# Substitutions in a nanobody against a bacterial target

The target is a bacterial dinitrogenase iron-molybdenum cofactor biosynthesis domain-containing protein.

Target sequence: MIAVVPVTAEGRTGHSWGKAPRVAVATVSDGAITDWQEHEVRWDVSHDEGTEGSHHARVARFLLDHQVGAVVVDHMGAGMVRMLASMDIRVLQATQDDAHEAVLAAVRAVPA

Starting nanobody (VHH) binder, numbered sequentially along the chain: DVQLVESGGGLVQAGGSLRLSCAASGFTGSEHYMYWGRQAPGKGREWVSGINWDSSDIWYASSVKGRFTISRDNAKNTLYLQMNNLKPEDTALYYCATLGPDPGLPDDWGMYWGQGTQVTVSS

Modelled complex:
Amino acid sequence: MIAVVPVTAEGRTGHSWGKAPRVAVATVSDGAITDWQEHEVRWDVSHDEGTEGSHHARVARFLLDHQVGAVVVDHMGAGMVRMLASMDIRVLQATQDDAHEAVLAAVRAVPA
Amino acid sequence: DVQLVESGGGLVQAGGSLRLSCAASGFTGSEHYMYWGRQAPGKGREWVSGINWDSSDIWYASSVKGRFTISRDNAKNTLYLQMNNLKPEDTALYYCATLGPDPGLPDDWGMYWGQGTQVTVSS
């Protein structure tokens, strides 16, 4: 499974999905992270500079381009939740401050 | 009513070519991104290529880059995938999808999916 989590430069779970400046794309296999790639997506900038639709499109394209199956967040706006559901992308709860631990805990909670 | 109908699938030998088509209806097309995805038996979905409404922004997955070419004809409201140098690992159900504003809620974006067309590449 490929999951995305907002992340700080210090490796902590970020608290904003819609304005995340940086995210990690994690590959999880057999309860372990097998790949971890961080991206400066600058959604904080694109959110403020474009229309709501152009921002949602940018987020959606990133998720599709990276084959993402789940996002790990503490909260998300209702419009984004509906868009991700239509894309068959899971919205999972971030319950850990450490970004690696948040991804592992969230993916482990997904029914097999 | 958004409808997406794929065609052009079939059985082809490795090294061969196929051209897939996706006839779309029920949306304006001017704000919609379109994608080709695939699902092999017993595997998860994989997105293979995407294109924006005026073809100025095109994306390919690394697994198909250099072999597949996406295009669209907005006059016919049709999406294409030219697949060259096909390999057995390209065997999958290929489906198109569109991403864009909901007609009733234009600030809400969503994805609509086709039923798919089967591609089988024999070795």

All structures and all effects on binding described here are computed, not measured.

## Mutant 1

The binder's Trp109, in the CDR3 loop, rests against the target's Gly53, Ala57 and Met83. Is proline in place of Trp109 predicted to improve binding, or is it a liability?

Result: It is predicted to be a severe liability. The model finds no reliable way to dock this mutant. Proline removes a broad aromatic surface and restricts the backbone, and either change could explain the loss.

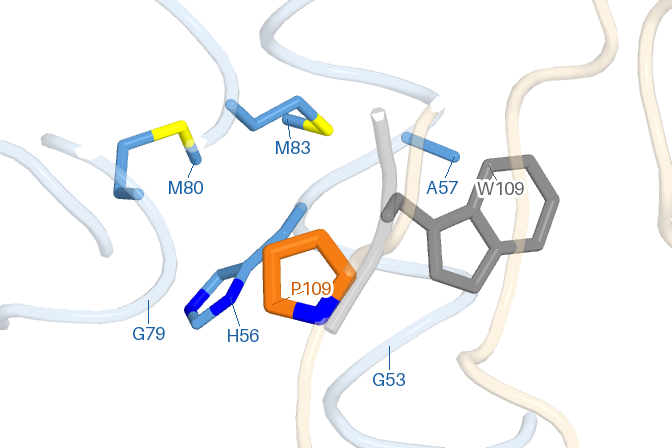
Proline (orange) in place of Trp109 (gray), with target residues in blue, including Gly53, Ala57 and Met83. Only one of the repeated predictions is pictured each time, with dashes for its possible hydrogen bonds; the text follows the consensus of the predictions, so the two can differ.

## Mutant 2

Asp108 in CDR3 forms a salt bridge with the target's Arg82. With glutamine in place of Asp108, where does predicted binding land relative to the best design so far?

Result: On par, so the starting design stays. Glutamine makes a hydrogen bond to Arg82, which suggests that a neutral polar contact can stand in for the charge pair.

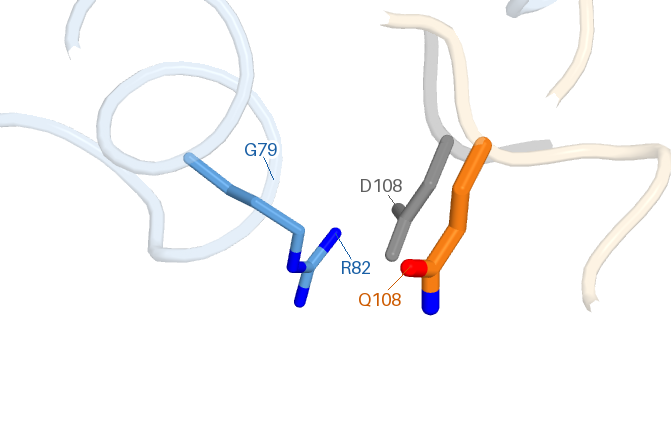
Glutamine in place of Asp108, beside the target's Gly79 and Arg82.

## Mutant 3

The binder's Trp109 spans Gly53 and Ala57 on one target helix and Met83 on another. Does valine in place of Trp109 represent an improvement in predicted binding?

Result: No, a large regression. No dependable bound structure emerges. Valine is hydrophobic but short, so it probably cannot cover the surface that the tryptophan does.

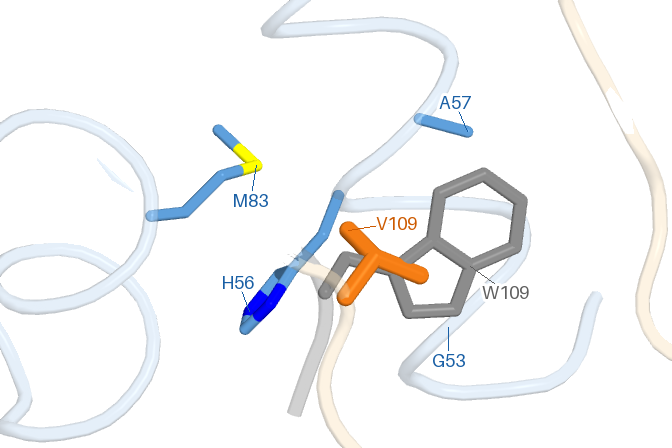
Valine in place of Trp109, with the target's Gly53, His56, Ala57 and Met83.

## Mutant 4

This mutant has tyrosine in place of Trp109, the binder residue lying on the target's Gly53, Ala57 and Met83. Is the effect on computed affinity enhancing, neutral or detrimental?

Result: Detrimental, and tryptophan stays. Tyrosine keeps those partners and touches the target's His56, while the binder's Met111 gains packing against the target's Ser86. The contacts alone do not explain the decline, though the larger, less polar tryptophan ring may fit more snugly.

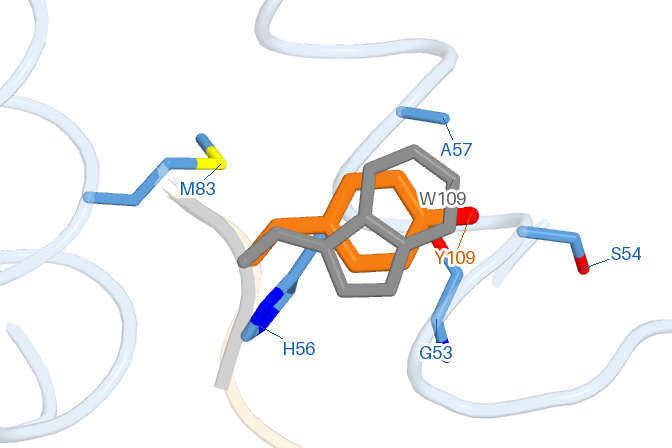
Tyrosine in place of Trp109, near the target's Gly53, His56, Ala57 and Met83.

## Mutant 5

The binder's Asp57 (CDR2) and Asp108 form salt bridges with the target's Arg61 and Arg82, respectively. If a mutant were built with tryptophan in place of Asp57 and tyrosine in place of Asp108, would it be expected to bind better than the best design so far?

Result: Most likely, yes, and both substitutions are carried forward. Trp57 lies against the target's Arg61, and Tyr108 against its Gly79 and Arg82. Arginine offers a flat charged group and a hydrocarbon stem, both plausible partners for an aromatic ring. Because the substitutions come together, neither can be credited alone.

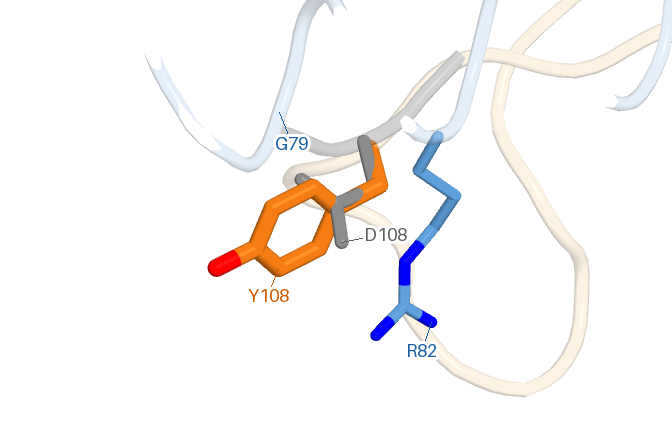
Tyrosine in place of Asp108, with the target's Gly79 and Arg82.

## Mutant 6

Leu99 in CDR3 touches the target's Ala60. Suppose the binder had tyrosine in place of Leu99. What would happen to its predicted binding?

Result: It would probably weaken sharply. The mutant cannot be placed on the target with confidence. The space beside this target helix may be too tight for a long, rigid ring.

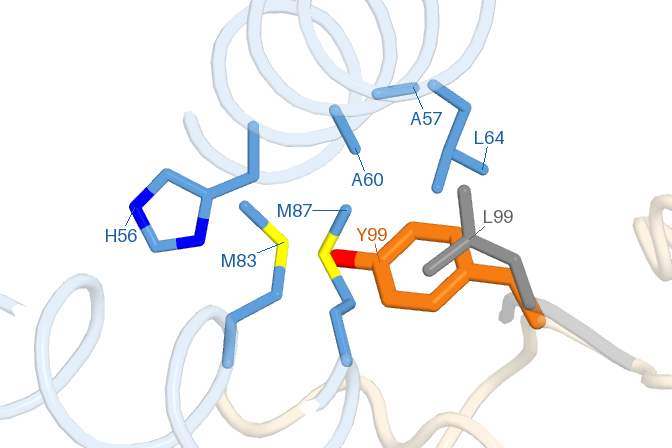
Tyrosine in place of Leu99, laid onto the earlier design's pose, with target residues including Ala60, Leu64, Met83 and Met87.

## Mutant 7

Gly110 in CDR3 only grazes the target's Met83 and Ser86. Does leucine in place of Gly110 improve modelled binding, or is it a liability?

Result: It improves modelled binding and is carried forward. Leu110 sits against the target's Arg82 and Ser86. Elsewhere, the binder's Tyr33 reaches the target's Ala57, its Asp107 meets the target's Glu52, and its Leu99 trades the target's Ala60 for Met87. The gain may come from added packing or from a loop that settles differently without a flexible glycine.

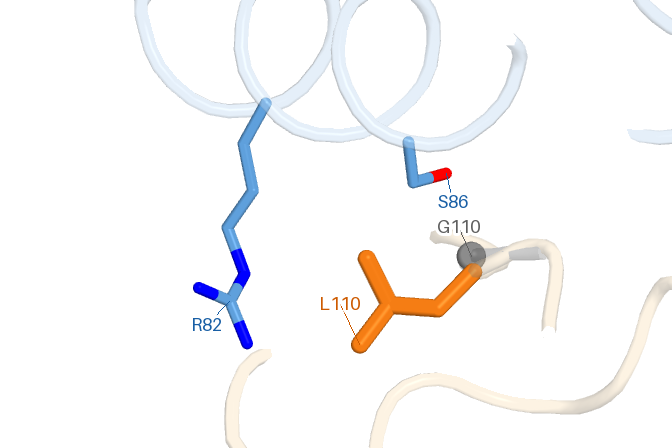
Leucine in place of Gly110, beside the target's Arg82 and Ser86.

## Mutant 8

Gly100 in CDR3 makes no consistent contact with the target. With isoleucine in place of Gly100, where does predicted binding land relative to the best design so far?

Result: Above it, so Ile100 is kept. Isoleucine has no regular target partner either, and contacts do not explain the gain. Its branched side chain may steady the loop.

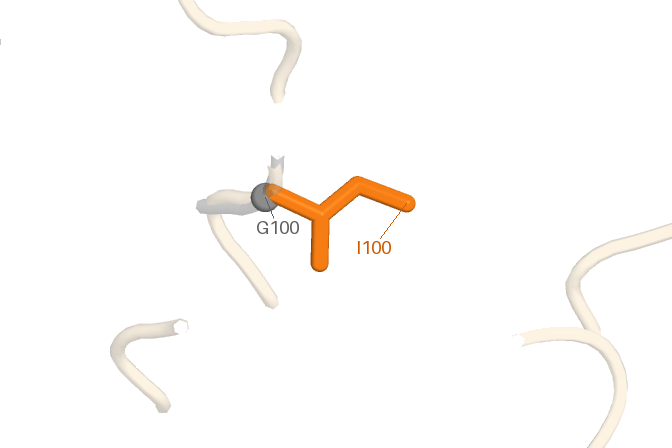
Isoleucine in place of Gly100, with no target residue close enough to be drawn.

## Mutant 9

The binder's Leu110 leans on the target's Arg82 and Ser86. Does threonine in place of Leu110 represent an improvement in computed binding?

Result: No; computed binding is about the same, and leucine stays. Threonine merely brushes Ser86, while the binder's Leu105 and Tyr108 pick up the target's Arg82 and Met83, respectively. These neighbours may compensate, or replacing glycine may matter more than leucine's own contacts.

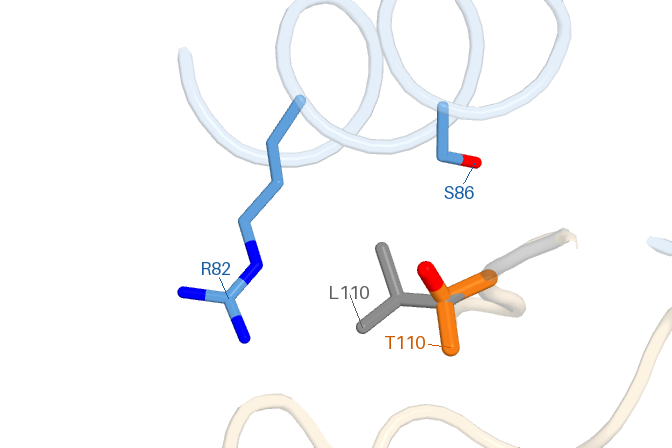
Threonine in place of Leu110, with the target's Arg82 and Ser86.

## Mutant 10

In the best design so far, the binder's Tyr108 lies against the target's His56, Gly79 and Met80. Is tryptophan in place of Tyr108 enhancing, neutral or detrimental for predicted affinity?

Result: Neutral, so tyrosine remains. Tryptophan touches the same residues and adds the target's Met83. Tyrosine seems to cover the useful part of this patch already.

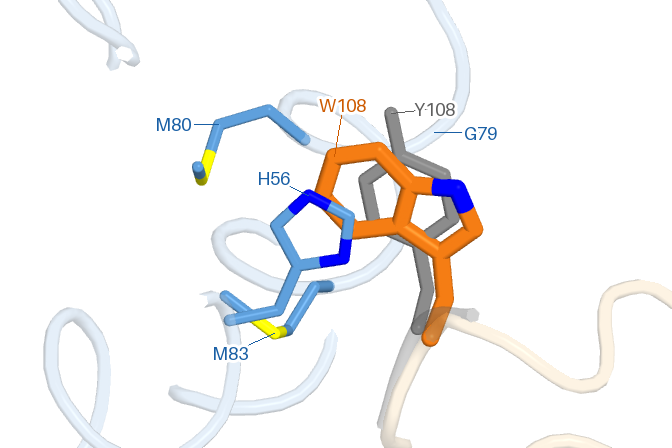
Tryptophan in place of Tyr108, with the target's His56, Gly79, Met80 and Met83.

## Mutant 11

Trp59 in CDR2 rests on the target's Asp65. Assuming a mutant with tyrosine in place of Trp59 were built, would it be expected to beat the best design so far at binding?

Result: Probably not; they are predicted to be even, and tryptophan stays. Tyrosine still rests on Asp65 and forms hydrogen bonds to its backbone and to the target's Gln67. However, the binder's Trp47 loses its packing against Gln67, so gains and losses may cancel.

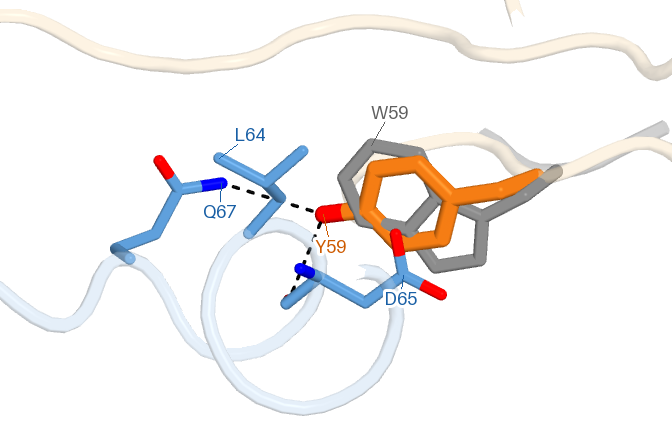
Tyrosine in place of Trp59, near the target's Leu64, Asp65 and Gln67.

## Mutant 12

Met111 in CDR3 fits against the target's Leu64, Ser86 and Met87, and its backbone makes a hydrogen bond to Ser86. Suppose glycine were put in place of Met111. What would happen to modelled binding?

Result: It would probably weaken. The backbone hydrogen bond survives, but the side-chain packing disappears. Methionine likely earns its place by filling hydrophobic space between the target's helices.

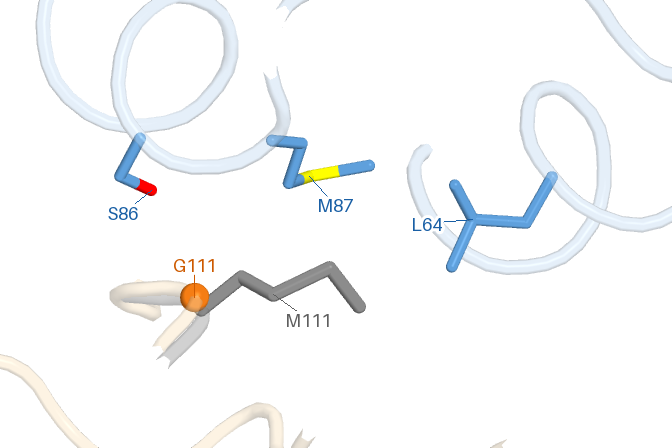
Glycine in place of Met111, with the target's Leu64, Ser86 and Met87.

## Mutant 13

The binder's Trp59 contacts the target's acidic Asp65. Is arginine in place of Trp59 predicted to improve binding, or is it a liability?

Result: It is predicted to be a major liability. Although arginine could in principle pair with aspartate, no trustworthy complex is found. Since tryptophan and tyrosine fare alike here, the site appears to favor an aromatic ring over a complementary charge.

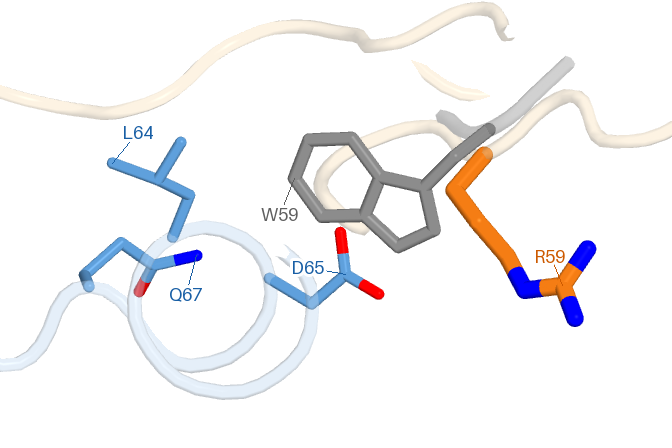
Arginine in place of Trp59, near the target's Leu64, Asp65 and Gln67.

## Mutant 14

The binder's Asp107 touches the target's Glu52 and hydrogen-bonds through its backbone to the target's His56. The binder's Leu110 meets the target's Arg82 and Ser86. With glutamate in place of Asp107 and isoleucine in place of Leu110, where does predicted binding land relative to the best design so far?

Result: On par, and neither substitution is kept. Both new residues reproduce the old contacts, probably because each preserves the chemistry of the one it replaces.

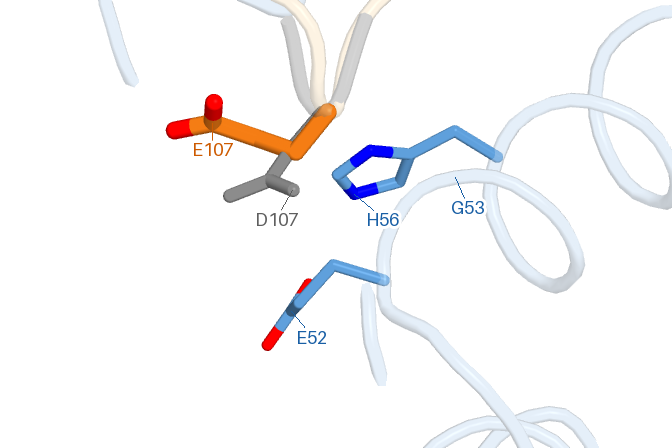
Glutamate in place of Asp107, with the target's Glu52, Gly53 and His56.

## Mutant 15

The binder's Tyr108 covers the target's His56, Gly79 and Met80. Does lysine in place of Tyr108 represent an improvement in predicted binding?

Result: No, a large regression. Lysine forms a salt bridge with the target's Glu52 and still touches His56 and Gly79, but loses Met80. The binder's Asp107 gives up its hydrogen bond to His56 and sits close to the like-charged Glu52. The binder's Tyr33 and Leu99 also lose the target's Ala57 and Met87, respectively. This wider disturbance likely outweighs the new charge pair.

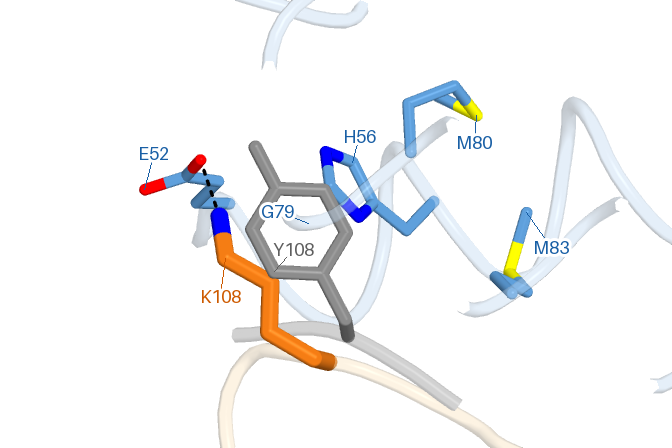
Lysine in place of Tyr108, with target residues including Glu52, His56, Gly79 and Met80.

## Mutant 16

This mutant has valine in place of Leu110, the binder residue that rests on the target's Arg82 and Ser86. Is the effect on computed affinity enhancing, neutral or detrimental?

Result: Neutral, and leucine is retained. Valine scarcely reaches Ser86, while the binder's Tyr108 adds a contact with the target's Met83. Leucine, isoleucine, threonine and valine all fare alike, suggesting that having a side chain here matters more than its exact reach.

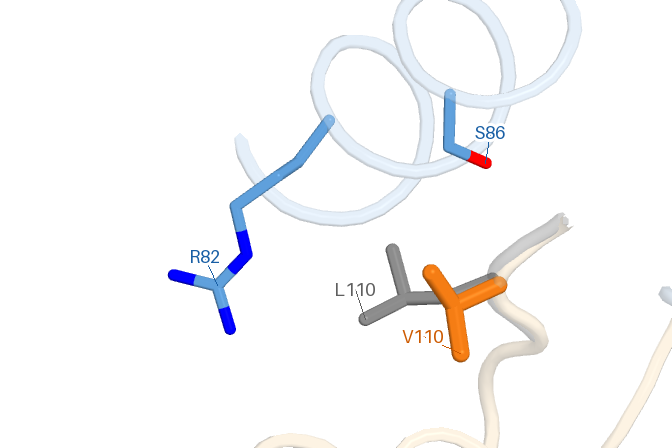
Valine in place of Leu110, beside the target's Arg82 and Ser86.

## The best design and what the target wants

Mutant 8 is the best overall, with far better predicted binding than the start and a confidently modelled interface. It has tryptophan in place of Asp57, isoleucine in place of Gly100, tyrosine in place of Asp108 and leucine in place of Gly110.

Its sequence: DVQLVESGGGLVQAGGSLRLSCAASGFTGSEHYMYWGRQAPGKGREWVSGINWDSSWIWYASSVKGRFTISRDNAKNTLYLQMNNLKPEDTALYYCATLIPDPGLPDYWLMYWGQGTQVTVSS

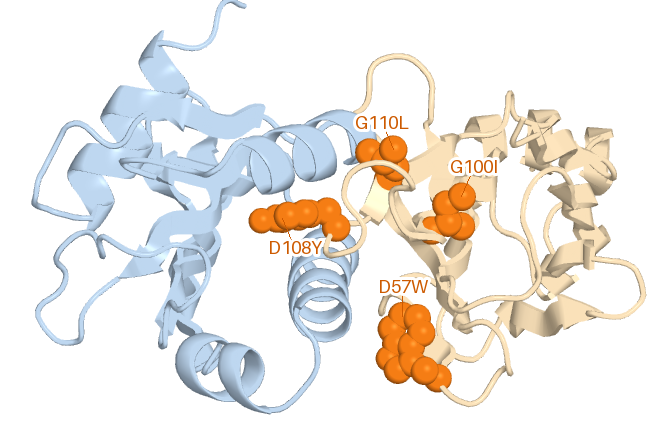
The whole final complex, with the target pale blue, the binder pale orange and the side chains that differ from the start as orange spheres.

The predictions favor a CDR3 that lays aromatic and hydrophobic side chains across the target's helices. That means tryptophan at binder position 109, against the target's Gly53, His56, Ala57 and Met83; tyrosine or tryptophan at 108; methionine at 111; and leucine at 99. They also prefer isoleucine to glycine at 100, and any of several branched side chains at 110, possibly because these steady the loop.

In CDR2, they favor tryptophan or tyrosine at 59, against the target's Asp65. Tryptophan at 57, against the target's Arg61, is supported only together with tyrosine at 108. The binder's Tyr33, Tyr35, Arg45, Trp47, Asp102 and Trp113 also contact the target in the final model, but their preferences are untested.

The substitutions to avoid, by these predictions, are smaller residues at binder position 109, glycine at 111, tyrosine at 99, arginine at 59 and lysine at 108. On this target, a possible salt bridge appears to be a poor trade for a well-seated aromatic ring.